The target is a stress-response A/B barrel domain-containing protein from leotiomyceta: MAPITHIVLFKYRSTLPWSTLQDHFTSFRGLQSTCLHPSTGAPYILSLRMGQNNSWEPHSKGMTHGFVLEFASQEHLDYYLLEDPVHAAFSAKARPLIEDSVVVDIQDGVLVGAKPEKPGRRAGGKWPGG

The starting binder is a nanobody, numbered sequentially along its chain: QVQLQESGGGLVQAGGSLRLSCAASGSIGDFAVWTWYRQAPGKQREWVATMWPGDVKNYASSVEGRFTLSRDNAKNTVYLQMNSLKPEDTAVYYCNLRTVLGEYWGQGTQVTVSS

Predicted structure:
């Protein structure tokens, strides 16, 4: 299977101190080195790209930043989102900074098909990774 | 810049115990992840145990139930208590620290378990 691309768009609250955002982005960048898979003790985020939304088009829906992560498998992405203690601590600290979000997960070349919903997750959805 | 200092290795008879320490100099910040690895002569480095933020701990199956992680935040130090040691545990044990700023390694401490 192709790697999974985990795409996250965040709208950060407009009133945040720059130092708070800088610490947050440093911690976000740091996930690639600190998120370790429990079966290997090794990093499992294949790549992480991040930046300010610089689009001039009127289609951003207020999203201020984008983050693109790559995982080797669905199992790794599921672990990241549901079990990884570094991600959990990061997400808890990040949540008050984030006003809105969009999450899209894709595999390159898979353009048609159904992905089953997770049991018991229809109401509210999960807070996006990252 | 962070430097790691391991200590506590040595020679011990099978069934005995040792406590390894790894102390970090400098600021390690939030989200620090501590890992112990070991490497026996002629073998690949093997993951032993990981200490996660929030005192979450994970162990390799070969050591689970015998090795225990703990830490002292005031001293920026993690400990590996090794009980019921076997000759198969003989290796150089390396401390690894991952922070948001980088990855750091200790120089290693020798553990030798005689039968």
């Amino acid at each position: 299977m192709a790697p999974i691309t985990h795409i996250v768009l965040f709208k950060y609250r407009s009133t945040l101190p720059w130092s708070t955002l800088q610490d947050h982005f440093t911690s976000f960048r740091g996930l690639q080195s600190t998120c370790l898979h429990p079966s290997t003790g090794a990093p499992y985020i294949l790549s992480l790209r991040m930046g300010q939304n610089n689009s001039w088009e009127p289609h951003s829906k207020g999203m201020t930043h984008g983050f693109v992560l790559e995982f080797a498998s669905q199992e790794h992405l599921d672990y990241y989102l549901l079990e990884d203690p570094v991600h959990a601590a990061f997400s808890a600290k990040a949540r008050p900074l984030i006003e809105d979000s969009v999450v899209v997960d894709i595999q390159d070349g898979v353009l048609v098909g159904a992905k089953p919903e997770k049991p018991g997750r229809r109401a509210g959805g999960k807070w996006p990774g990252g | 810049q962070v430097q790691l200092q391991e200590s506590g290795g040595g020679l011990v008879q099978a069934g005995g115990s040792l406590r390894l320490s790894c102390a970090a100099s400098g600021s390690i910040g939030d989200f620090a992840v501590w890992t112990w690895y070991r490497q026996a002569p002629g073998k690949q480095r093997e993951w032993v145990a990981t200490m996660w933020p929030g005192d979450v701990k994970n162990y390799a199956s070969s050591v689970e139930g015998r090795f225990t992680l703990s830490r002292d935040n005031a001293k920026n130090t993690v400990y590996l208590q090794m009980n019921s040691l076997k000759p198969e545990d003989t290796a150089v044990y390396y401390c690894n620290l991952r922070t948001v700023l980088g990855e750091y390694w200790g120089q290693g401490t020798q553990v030798t378990v005689s039968s």

All structures and outcomes here are computed predictions, and real binding may differ.

## Positions 98 and 100

What does Arg98Lys/Val100Ile do in the binder's CDR3 loop? It is expected to hurt, so the starting design remains the current lead. Arg98 normally hydrogen-bonds to the backbone of target Ser33 and lies against Leu36 and Pro43, while Val100 meets target Thr26, Ser27 and Gly30. The variant cannot be placed reliably, and either change could be responsible.

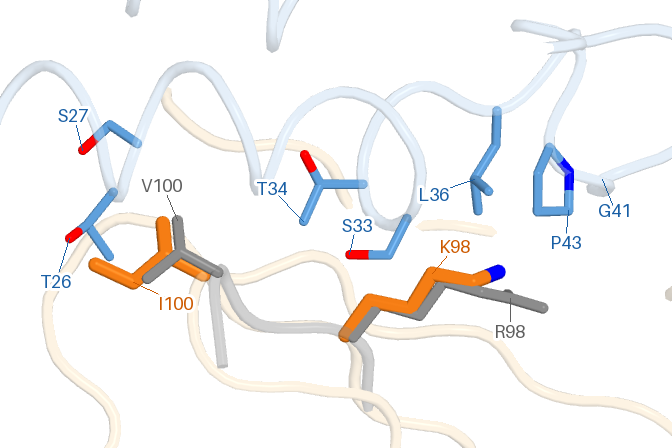
Arg98Lys/Val100Ile overlaid on the earlier pose near target Thr26, Ser33 and Leu36, with old side chains gray, new ones orange and target residues blue. Only one of the repeated predictions is pictured each time, with dashes for its possible hydrogen bonds; the text follows the consensus of the predictions, so the two can differ.

## Position 58

How does Asn58Thr in CDR2 fare? It is superior by the score and becomes the current lead. Asn58 hydrogen-bonds to the backbone of target Pro38, whereas threonine finds no consistent partner. Binder Phe31 gains target Lys93, and binder Val100 loses Thr26 and Ser27. These contacts do not explain the gain, but the hydrogen bond appears dispensable.

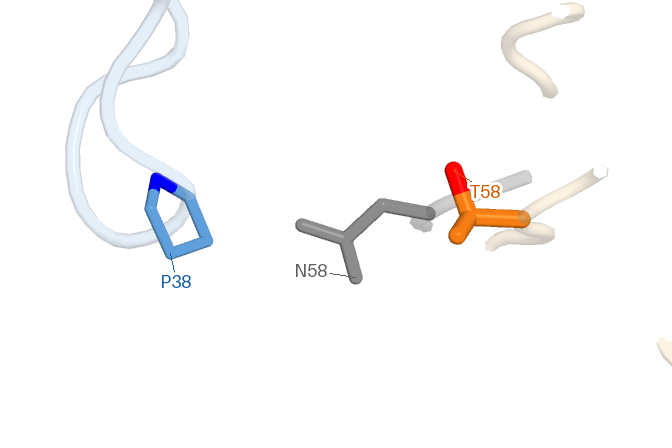
Asn58Thr beside target Pro38.

## Positions 31 and 100

What about Phe31Leu/Val100Ser, in CDR1 and CDR3? The pair is predicted to be advantageous and is carried forward. Leu31 keeps the hydrophobic contacts with target Ala89 and Phe90 but gives up Ser27 and Lys93. Ser100 only grazes the helix where valine met target Gly30, and binder Trp47 picks up target Pro128. Smaller side chains may fit these helices more easily, though this design cannot divide the credit.

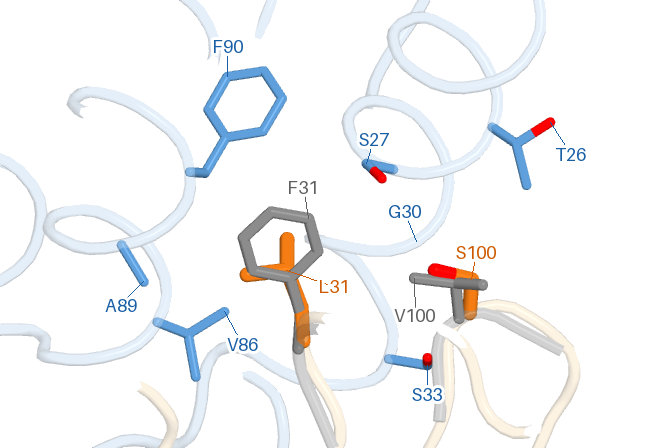
Phe31Leu/Val100Ser with target Thr26, Gly30, Ala89 and Phe90.

## Position 53

What happens with Pro53Tyr in CDR2? It brings a large predicted loss. Pro53 rests against target Val86, and with tyrosine no dependable binding arrangement emerges. The aromatic ring may be too bulky, or the loop may need proline's constrained backbone.

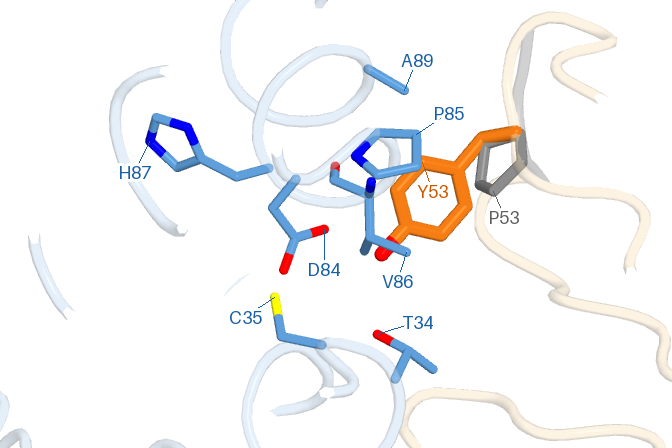
Pro53Tyr overlaid on the earlier pose near target Pro85, Val86 and Ala89.

## Position 98

What does Arg98Lys do alone? It is predicted to destabilize the complex severely. Arginine's contacts with target Ser33, Leu36 and Pro43 give way to an uncertain placement. Lysine keeps the positive charge, so arginine's reach and flat, hydrogen-bonding guanidinium group probably matter. This change could also account for the first design's loss.

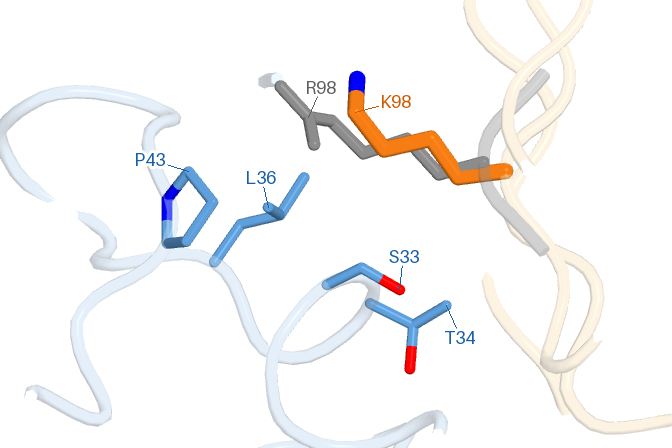
Arg98Lys with target Ser33, Thr34, Leu36 and Pro43.

## Positions 30 and 53

How does Asp30Glu/Pro53Ala compare? It is far inferior by the score. In the current lead, CDR1's Asp30 forms a salt bridge with target Lys93 and a hydrogen bond with Ser27, while Pro53 meets target Val86. The variant has no trustworthy docked position. A longer acid could misalign the salt bridge and alanine could loosen CDR2, but the effects cannot be separated.

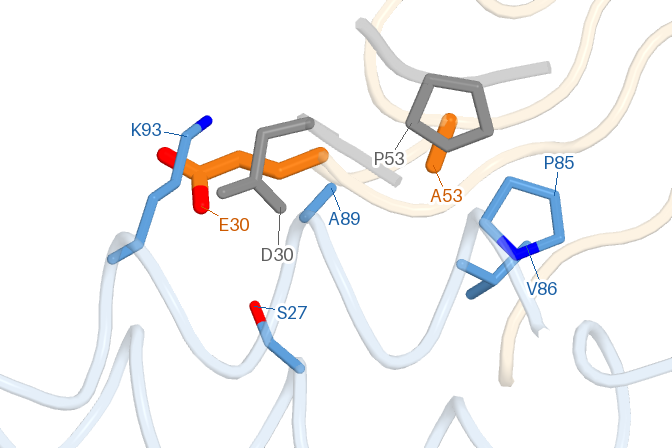
Asp30Glu/Pro53Ala with target Ser27, Val86 and Lys93.

## Position 52

What follows from Trp52Gln in CDR2? A large predicted gain makes this the current lead. Tryptophan touches target Leu36, Pro85, Val86 and Trp127; glutamine keeps only Pro85, and the binder shifts. Binder Val33 now reaches target Leu36, and framework Trp47 gains target Ser39 and Thr40. Trp47 also releases Trp127 and Pro128 near the target's C-terminus, and binder Thr58 releases Trp127. Removing the bulky ring plausibly lets the binder settle against the target loop running from Leu36 to Pro43.

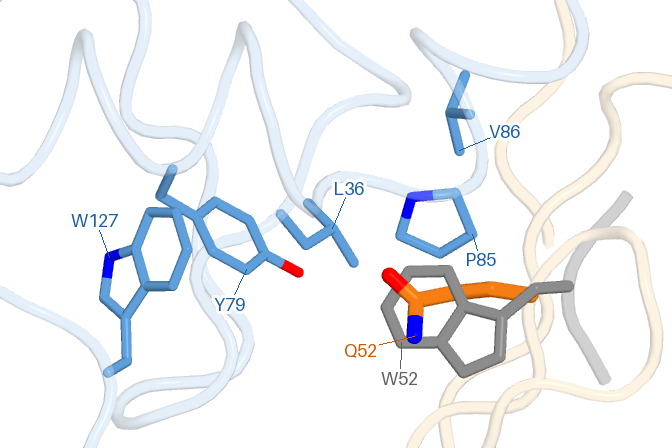
Trp52Gln with target Leu36, Pro85, Val86 and Trp127.

## Positions 53 and 101

What is the effect of Pro53Ile/Leu101Ile? It is expected to hurt, and the current lead stands. Ile53 extends proline's Val86 contact to target Pro85 and Ala89, while CDR3 position 101 only brushes target Thr26 with either residue. Binder Tyr37 gains a hydrogen bond to the backbone of target Gly41, and binder Arg98 lies closer against Ser33. The added contacts do not explain the loss, and neither change is isolated.

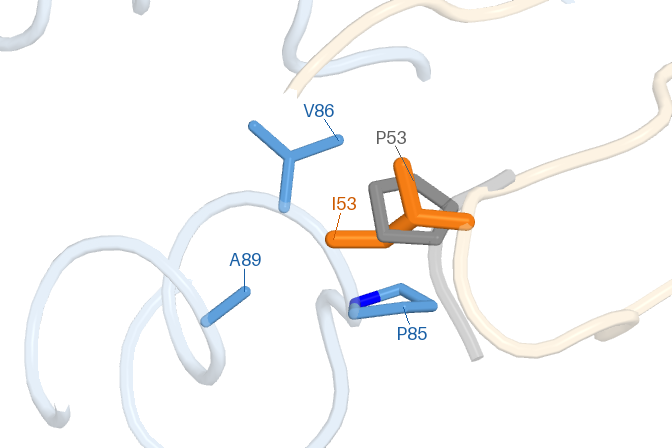
The Pro53Ile change with target Pro85, Val86 and Ala89.

## Position 31

What if Leu31Phe restores the original ring? The design is inferior by the score. Phenylalanine adds target Ser27 and Lys93 to leucine's Ala89 and Phe90, but binder Asp30 no longer nestles against Lys93. The ring may crowd its neighbour, which suggests that leucine contributed to the earlier paired gain.

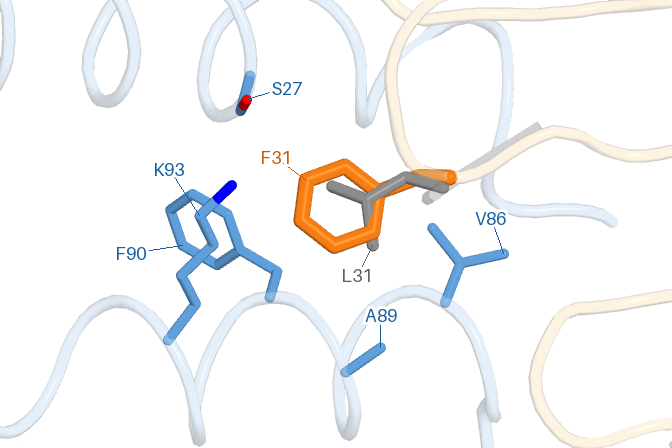
Leu31Phe with target Ser27, Ala89, Phe90 and Lys93.

## Positions 31 and 53

And Leu31Phe/Pro53Ser together? The combination is predicted to be very damaging. Phe31 adds target Ser27, binder Asp30 again loses its close fit with Lys93, and Ser53 still touches target Val86. Since the loss exceeds that of Leu31Phe alone, serine probably adds a cost, perhaps by making the loop more flexible.

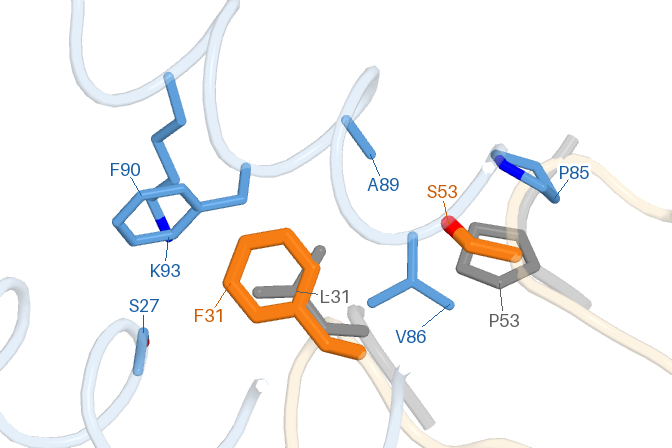
Leu31Phe/Pro53Ser with target Ser27, Val86, Ala89 and Phe90.

## Position 50

What does Thr50Pro do at the start of CDR2? It is predicted to destabilize the complex greatly. Threonine lightly touches target Leu36 and Gly41, and proline retains only the faint Leu36 contact. Binder Trp47 trades target Ser39 for a hydrogen bond to the Thr40 backbone, binder Thr58 loses its contact with Pro38, and binder Leu101 gains Thr26. Proline lacks a backbone NH and may distort the strand supporting this face.

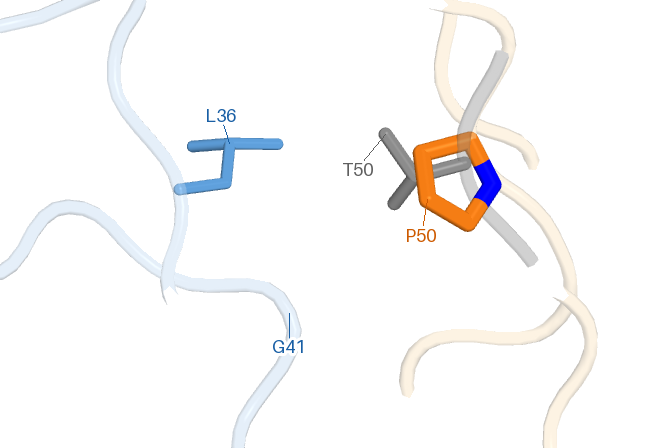
Thr50Pro with target Leu36 and Gly41.

## Position 98 again

What comes of Arg98Gly? The result is a large predicted loss. Arginine bonds to the backbone of target Ser33 and lies along Thr34 and Leu36; glycine scarcely reaches Ser33 and Thr34. The binder shifts, gaining contacts with target Leu36, Ala42 and Pro43, but binder Asp30 loses its Lys93 salt bridge and binder Leu31 loses Ala89. Arg98 seems to anchor the whole orientation.

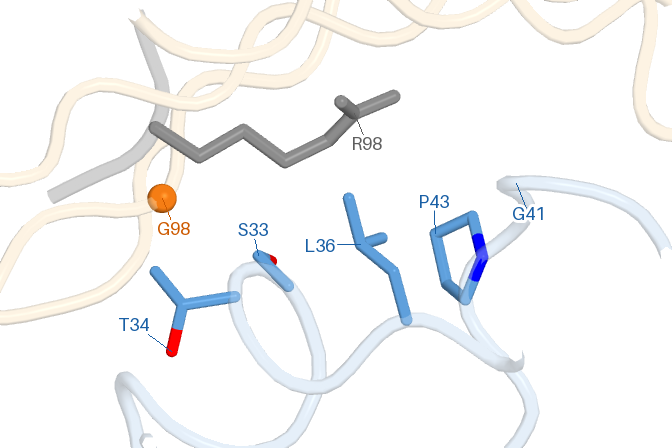
Arg98Gly with target Ser33, Thr34 and Leu36.

## Position 100

How does Ser100Thr fare? It is predicted to be tolerated, with essentially no difference, so serine stays. Threonine keeps serine's contact with target Thr26 and adds Ser27. There appears to be room for an extra methyl group beside this helix.

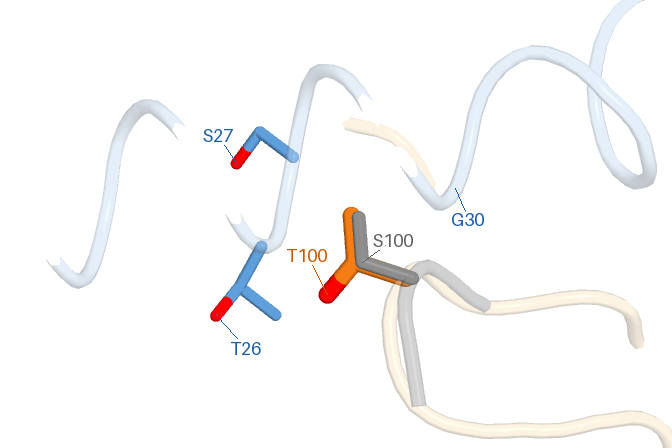
Ser100Thr with target Thr26, Ser27 and Gly30.

## Position 53 with threonine

What about Pro53Thr? It is expected to hurt considerably. Proline's contact with target Val86 gives way to an unresolved binding mode. Threonine is close to proline in size, so bulk alone is an unlikely explanation.

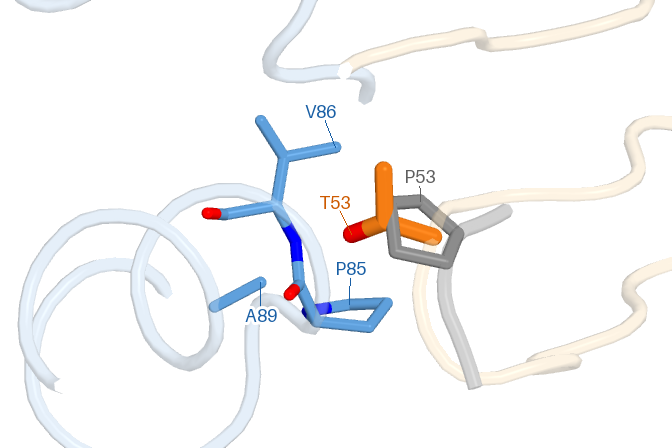
Pro53Thr overlaid on the earlier pose near target Pro85, Val86 and Ala89.

## Position 58 again

What does Thr58Arg bring? It is about level by the score and is not kept. Both residues lie against target Pro38, and binder Leu101 gains a contact with Thr26. Accepting a long, charged side chain suggests that this position is fairly exposed.

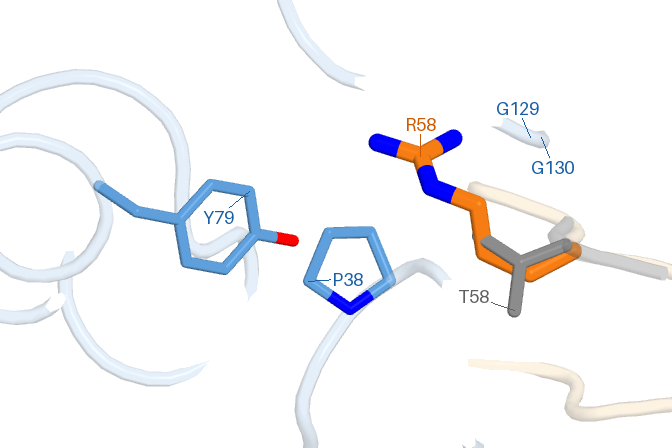
Thr58Arg with target Pro38, Tyr79, Gly129 and Gly130.

## Position 53 with valine

How does Pro53Val compare? It is far inferior by the score. Valine leaves target Val86 and only skims Gln32, Leu46 and Ser47, on another part of the target. A small hydrophobic side chain is apparently not enough to preserve the arrangement.

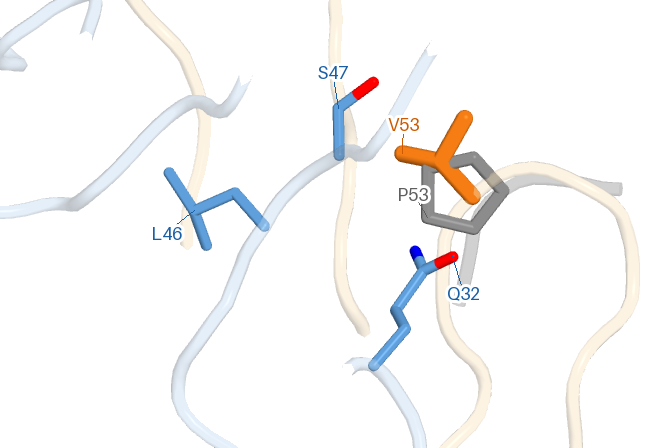
Pro53Val with the old binder overlaid on the new pose near target Gln32, Leu46 and Ser47.

## Position 53 with glutamate

And Pro53Glu? It is predicted to be highly damaging. Proline's fit against target Val86 is replaced by no credible placement. A charge suits this nonpolar patch poorly, but the losses with such varied replacements point more toward a need for proline's ring.

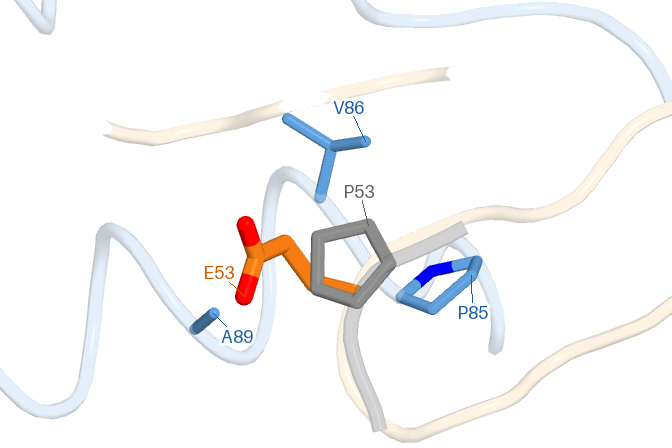
Pro53Glu overlaid on the earlier pose near target Pro85, Val86 and Ala89.

## Position 100 with leucine

What happens with Ser100Leu? It gives a large predicted loss. Leucine contacts target Ser27 and Gly30 instead of Thr26. Binder Tyr37 gains a hydrogen bond to the Gly41 backbone, but binder Asp30 loses its close fit with target Lys93 and binder Leu31 loses Phe90. Unlike threonine, leucine may be large enough to lever CDR1 away.

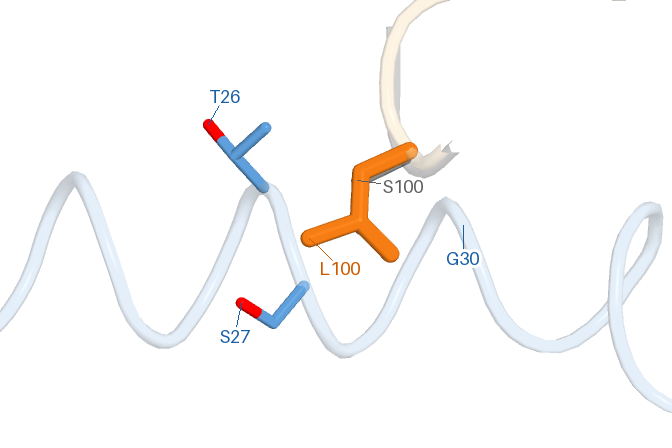
Ser100Leu with target Thr26, Ser27 and Gly30.

## What this target wants

The best design carries Phe31Leu/Trp52Gln/Asn58Thr/Val100Ser and is far superior to the start by the score, with a confidently predicted interface: QVQLQESGGGLVQAGGSLRLSCAASGSIGDLAVWTWYRQAPGKQREWVATMQPGDVKTYASSVEGRFTLSRDNAKNTVYLQMNSLKPEDTAVYYCNLRTSLGEYWGQGTQVTVSS

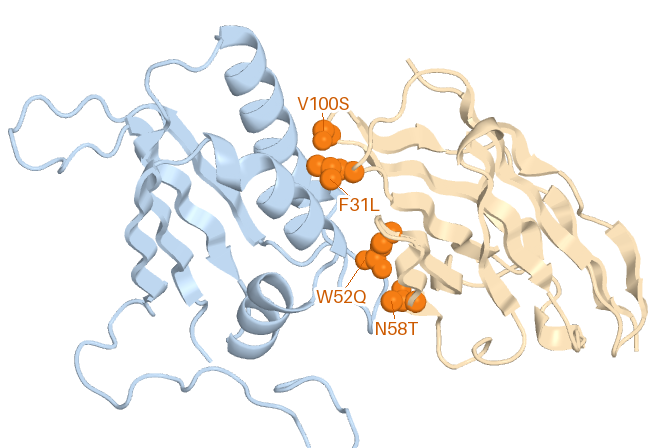
The final complex, with the target pale blue, the binder pale orange and side chains that differ from the start as orange spheres.

The predictions favor two binder residues in particular: Arg98, bonding to the backbone of target Ser33 beside Thr34 and Leu36, and Pro53 against target Val86. Along that second helix, binder Asp30 pairs with Lys93, the moderately sized Leu31 covers Ala89 and Phe90, and Gln52 and Val56 meet Pro85. Binder Val33 sits against target Thr34 and Leu36, and Trp47 against Ser39, Thr40 and Gly41, though neither was varied. Position 100 suits a small polar serine or threonine by target Thr26, while position 58 accepts threonine or arginine by target Pro38.

The predictions argue against replacing Arg98 or Pro53, placing proline at 50, or using phenylalanine at 31, tryptophan at 52 or leucine at 100. On this surface they favor compact side chains that let the binder seat well, even at the cost of individual contacts.